# Fitting an antibody Fv to an arginine-rich face of ferrous iron transport protein A

This site posed a mixed chemical problem. Leucines, valine, isoleucine and proline offered nonpolar surface, while numerous arginines and a few aspartates demanded polar partners or continued access to water. A binder had to cover the former without stranding the latter.

The target was ferrous iron transport protein A from an Actinomycetota bacterium, possibly a single domain of it. All structures and outcomes here reflect a prediction model's assessment of the interface, and none was measured.

Target sequence: MTTIATVPPHRTVRVMRVAGGRRLVQRLAALGVVPGASIRVDRASDPALIAVGHTRVAIGRQAARAVEVEEER

Starting Fv: VH: QVQLVESGGGLVQPGGSLRLSCAASGFTFSENYISWVRQAPGKGLEWVSAISADGSNTYYADSVKGRFTISRDNSKNTLYLQMNSLRAEDTAVYYCARFSFIGDDDGESFVWGQGTLVTVSS VL: QSALTQPASVSGSPGQSITISCTGTSSDVGRYQYVSWYQQHPGKAPKLMIYGVSERPSGVSNRFSGSKSGNTASLTISGLQAGDEADYYCSSYDVNLDRFVFGTGTKVEIK

Numbering runs sequentially along each chain and follows no antibody scheme. Binder residues are marked heavy or light. A script chose the changes, and each step was compared with the parent, the best design up to that point.

## 1. Heavy Y33E

Heavy Y33E was level with the parent by the score and was not kept. In CDR-H1, the tyrosine had rested against target D46. Glutamate preserved that contact and formed a salt bridge with target R43, but heavy E31 lost its bridge to target R61 and heavy S52 lost its packing on target D46. The gains and losses may have cancelled.

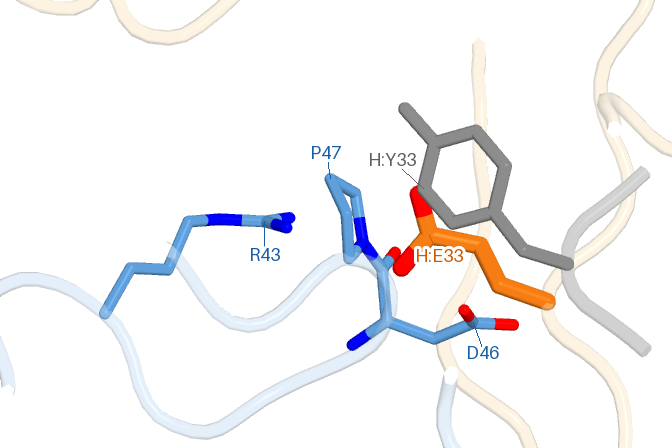
Heavy Y33E, with the old side chain in gray, the new one in orange, and target R43, D46 and P47 in blue. These views use one predicted model apiece and draw its polar contacts as dashes; the discussion ignores those that don't recur across predictions.

## 2. Heavy F101L

Heavy F101L was inferior by the score and was dropped. At this CDR-H3 position, leucine met target P47, I59 and G60 just as phenylalanine had. Heavy S52 lost its packing against target D46, but the contacts gave no clear explanation for the decline.

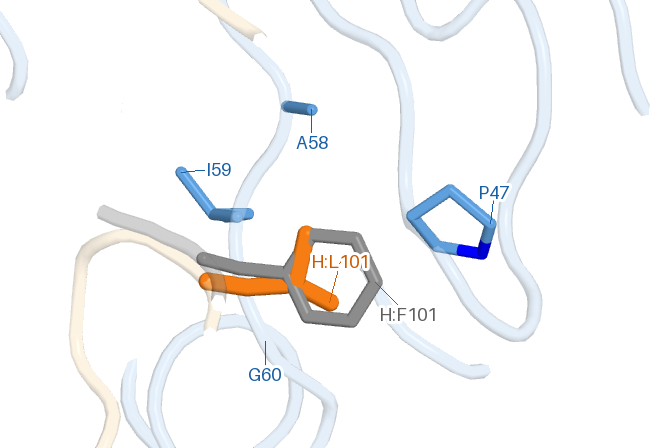
Heavy F101L with target P47, A58, I59 and G60.

## 3. Heavy Y33W + heavy Y59P + heavy S109E

Heavy Y33W + heavy Y59P + heavy S109E was superior by the score and became the parent. Tryptophan retained the tyrosine's packing on target D46, added a hydrogen bond to it, and reached target P47. In CDR-H2, heavy Y59P removed a faint contact with target R43, while heavy position 109 in CDR-H3 had no lasting contact before or after.

Elsewhere, heavy D54 formed a salt bridge with target R61, heavy E31 met target Q62, and heavy F101 exchanged target G60 for A58. Light Y34 and light Y93 lost their packing on target A58 and L49, respectively. An indole offers both a broad face and a hydrogen-bond donor, making tryptophan a plausible contributor, but no variant isolated it.

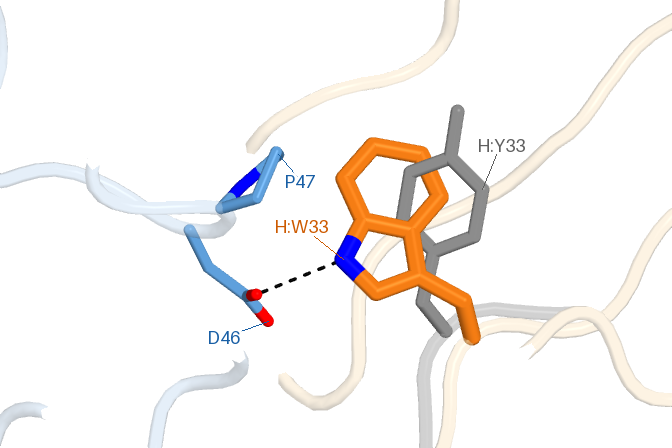
Heavy Y33W with target D46 and P47, the old binder superimposed on the new pose.

## 4. Heavy E31F + heavy G103L + light R31P

By the score, heavy E31F + heavy G103L + light R31P was inferior, so the parent stood. In CDR-H1, phenylalanine gave up the glutamate's salt bridges to target R61 and R65 and its contact with Q62. Heavy G103 in CDR-H3 had only grazed target L24, Q62 and A63, whereas leucine settled against target L28, L31 and I59. In CDR-L1, proline ended the arginine's like-charge contact with target R56.

Light Y32 and light Q33 gained contacts, but heavy A53 and heavy D54 lost theirs with target R61, and heavy F101 left target I59. Lost charge pairing may have outweighed the new nonpolar packing, although the changes could not be judged separately.

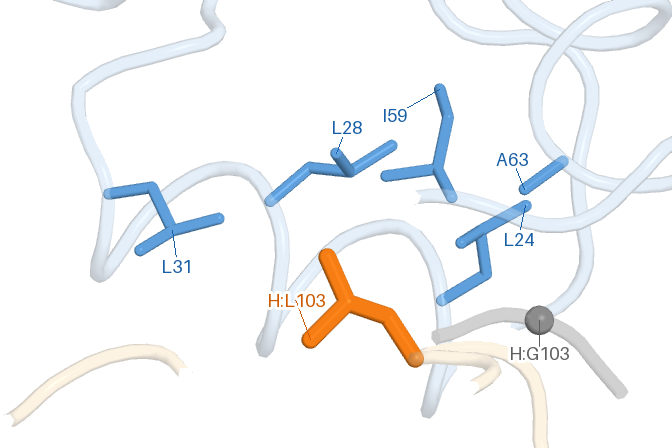
Heavy G103L with target L24, L28, L31, I59 and A63.

## 5. Heavy F101V

Heavy F101V scored about the same as the parent and was not adopted. Valine held target P47 and I59 but let go of A58. Light Y34 picked up target P47 and A58, perhaps compensating. Heavy W33 traded its packing on target P47 for a hydrogen bond to the D46 backbone, and heavy E31 lost target R61 and Q62. In this parent, an aromatic ring at heavy 101 appeared dispensable.

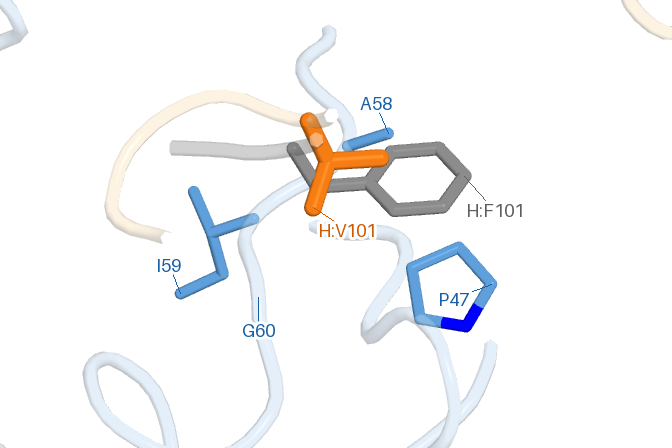
Heavy F101V with target P47, A58, I59 and G60.

## 6. Heavy N57D

Heavy N57D proved inferior by the score and was discarded. The CDR-H2 asparagine had brushed target R43 and D46, while aspartate made no persistent contact. Heavy W33 lost target P47, and its hydrogen bond moved to the backbone of target D46. New contacts from heavy F101 to target G60 and heavy D105 to target Q62 did not compensate. An added carboxylate near target D46 may have unsettled this patch through repulsion.

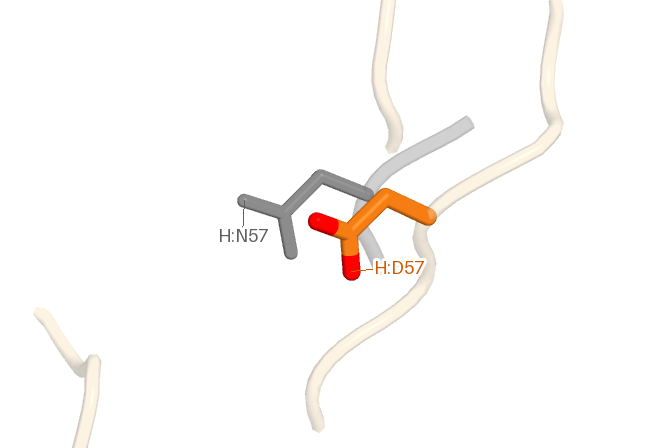
Heavy N57D, with the old binder superimposed on the new pose.

## 7. Heavy E31L

With heavy E31L, the design was inferior by the score, and the parent remained. Leucine still touched target Q62 but could not replace the salt bridges to target R61 and R65. Heavy A53 also lost target R61. This single change suggested that the negative charge mattered beside these helical arginines, consistent with the combination containing heavy E31F.

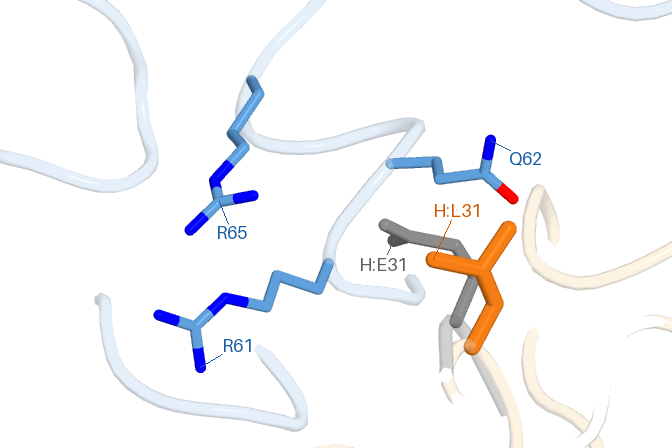
Heavy E31L with target R61, Q62 and R65.

## 8. Heavy S52F

The score placed heavy S52F as inferior, and serine stayed. In CDR-H2, phenylalanine pressed against target D46, which serine had scarcely reached. Heavy I102 gained target L31, but heavy W33 lost its hydrogen bond to target D46, heavy E31 left target Q62, and heavy A53 left target R61. Covering a carboxylate with a nonpolar ring while removing its hydrogen-bond partner was probably costly.

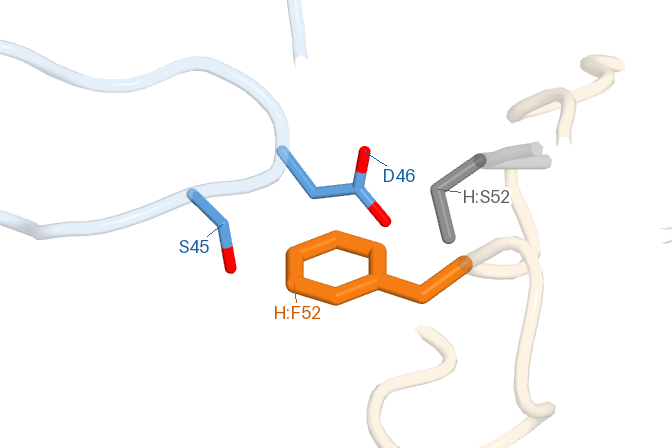
Heavy S52F with target S45 and D46.

## 9. Heavy D106G

Heavy D106G was superior by the score and was carried forward. The CDR-H3 aspartate had only skimmed target R23, L24 and R27, and glycine made no stable contact. Nearby, however, heavy I102 gained packing on target L31 and V57 and a backbone-to-backbone hydrogen bond with target A58.

The salt bridge from heavy D54 to target R61 disappeared, as did the hydrogen bond from light Y93 to target R43. Glycine's conformational freedom may have let the loop seat more closely along the target strand, outweighing those losses.

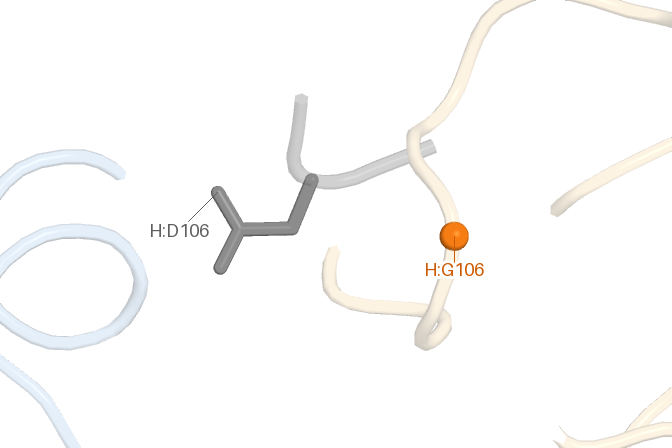
Heavy D106G, with the old binder superimposed on the new pose.

## 10. Light Y93F

Light Y93F came out superior by the score and gave the new parent. In CDR-L3, either ring lay against target P47, and no other contact changed. The tyrosine had already lost its hydrogen bond to target R43, so removing the hydroxyl may have avoided the cost of burying an unpartnered polar group.

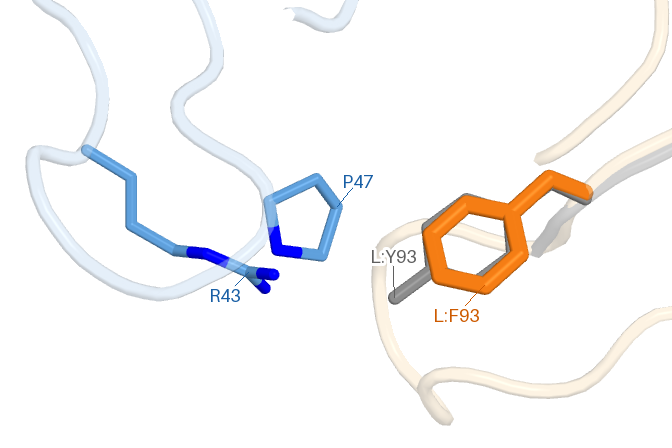
Light Y93F with target R43 and P47.

## 11. Light R31K

Light R31K left the score essentially unchanged, and arginine was retained. With lysine, this CDR-L1 position lost its backbone hydrogen bond to target R56 but still held a positive charge close to it. Any repulsion between them presumably persisted.

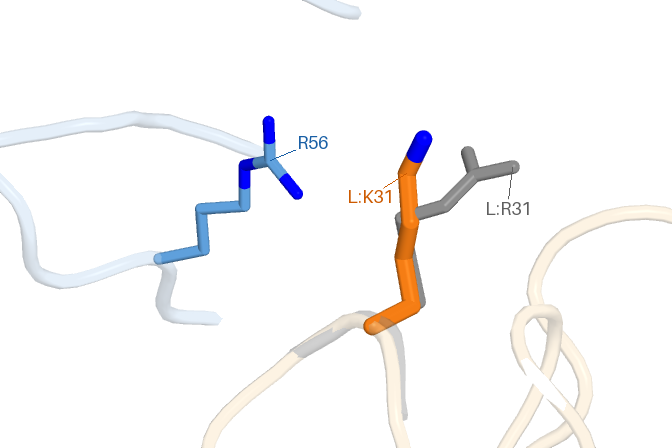
Light R31K with target R56.

## 12. Heavy E108D

Heavy E108D was comparable to the parent by the score and was not kept. The shorter CDR-H3 side chain lost its packing against target R27 but preserved the salt bridge. The extra reach of glutamate apparently added little.

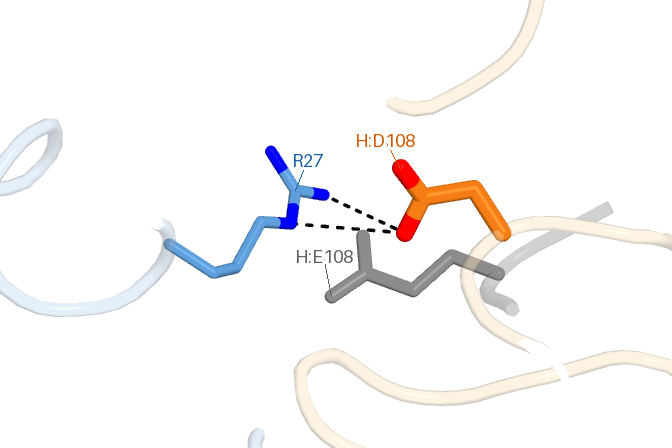
Heavy E108D with target R27.

## 13. Heavy I34M + light R31K + light E55N

Heavy I34M + light R31K + light E55N was inferior by the score and was set aside. Heavy position 34 in CDR-H1 had no sustained target contact in either form. Light K31 again lacked the backbone hydrogen bond to target R56, and light E55N in CDR-L2 removed a marginal contact with target R27.

Because light R31K alone had been neutral, the other changes or their combination were the likelier cause. Weaker attraction to target R27 and altered packing within the heavy domain were both possible, but the contacts did not settle it.

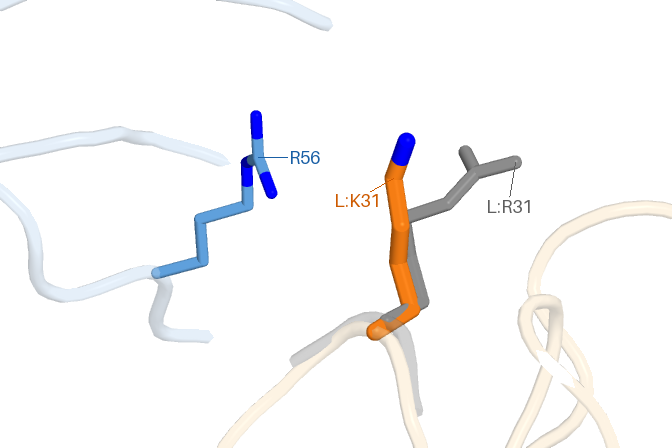
Light R31K beside target R56.

## 14. Light Y34I

Light Y34I gave a design inferior by the score, so tyrosine remained. In this parent the CDR-L1 tyrosine had no consistent target contact, whereas isoleucine touched target A58. Meanwhile, heavy I102 lost its backbone hydrogen bond with target A58, and heavy E108 lost its packing on target R27. The branched side chain may have disturbed the seating of CDR-H3.

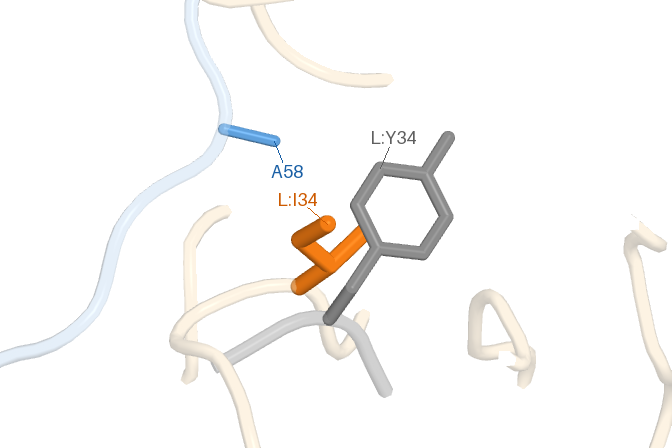
Light Y34I with target A58.

## 15. Heavy S30G

Heavy S30G roughly tied with the parent by the score and was not adopted. Serine and glycine each made only glancing contact with target R61, so this CDR-H1 side chain seemed to contribute little.

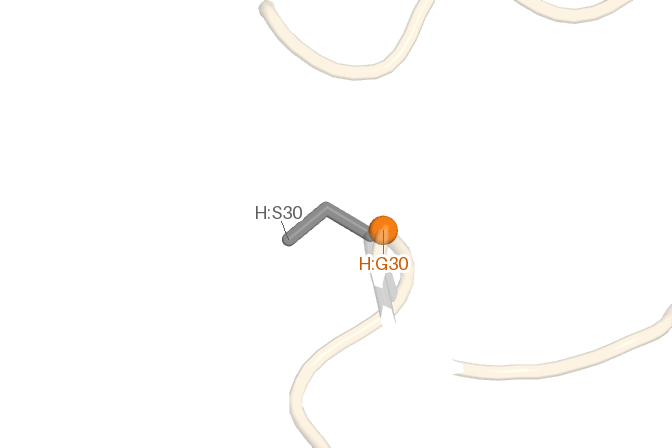
Close-up of heavy S30G.

## 16. Light L97K

Light L97K made no appreciable difference to the score, and the parent stood. Neither leucine nor lysine engaged the target steadily from this CDR-L3 position, which probably explained the tolerance for added charge.

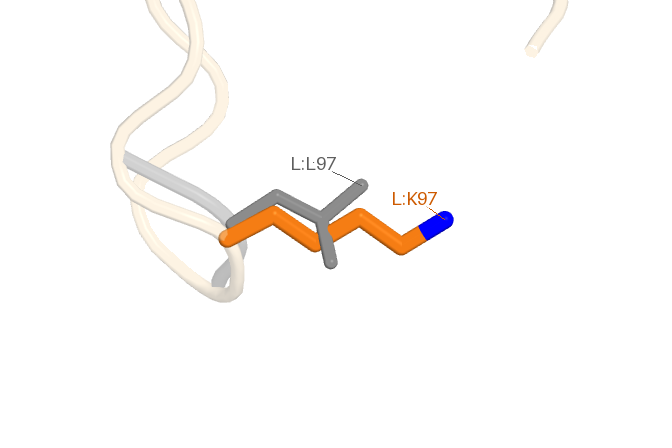
Close-up of light L97K.

## The resulting design

The best design came from step 10 and was far superior to the start by the score, with a confidently predicted interface. It carried heavy Y33W + heavy Y59P + heavy D106G + heavy S109E + light Y93F.

Final Fv: VH: QVQLVESGGGLVQPGGSLRLSCAASGFTFSENWISWVRQAPGKGLEWVSAISADGSNTPYADSVKGRFTISRDNSKNTLYLQMNSLRAEDTAVYYCARFSFIGDDGGEEFVWGQGTLVTVSS VL: QSALTQPASVSGSPGQSITISCTGTSSDVGRYQYVSWYQQHPGKAPKLMIYGVSERPSGVSNRFSGSKSGNTASLTISGLQAGDEADYYCSSFDVNLDRFVFGTGTKVEIK

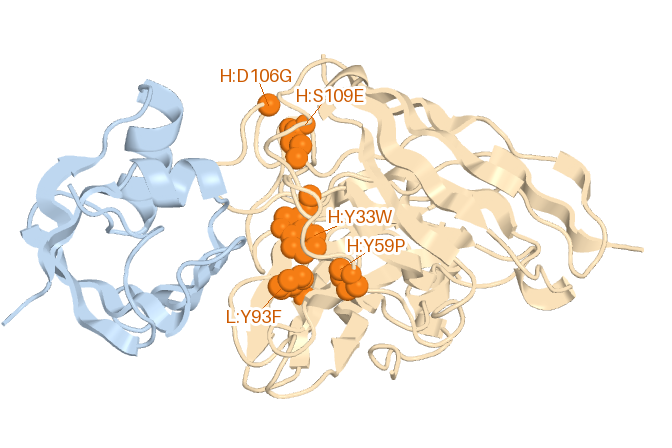
The whole final complex, with the target in pale blue, the binder in pale orange, and side chains that differ from the start as orange spheres.

## What this target wants from a binder

The predictions favored a nonpolar center anchored by backbone hydrogen bonds. Heavy I102 paired with the backbone of target A58 and G60 and lay against R27, L31, V57 and I59, apparently helped by glycine at heavy 106. Heavy F101 and light F93 covered target P47. At heavy 101, valine was tolerated, while leucine was inferior in an earlier parent. Light Q33 paired with the backbone of target R56, and light Y32 combined packing on target L49, R56 and V57 with a hydrogen bond to D42.

Around that center, the favored designs placed acids against arginines: heavy E31 with target R61 and R65, glutamate or aspartate at heavy 108 with target R27, and light D98 with target R43. They also offered target D46 an aromatic hydrogen-bond donor, heavy W33, although its benefit was seen only in combination.

The predictions disfavored nonpolar replacements for heavy E31, an acid at heavy 57 or a bulky ring at heavy 52 near target D46, and isoleucine at light 34. Added packing tended not to pay when it displaced an existing hydrogen bond or salt bridge at the D46 patch, at heavy E31 or along the CDR-H3 backbone.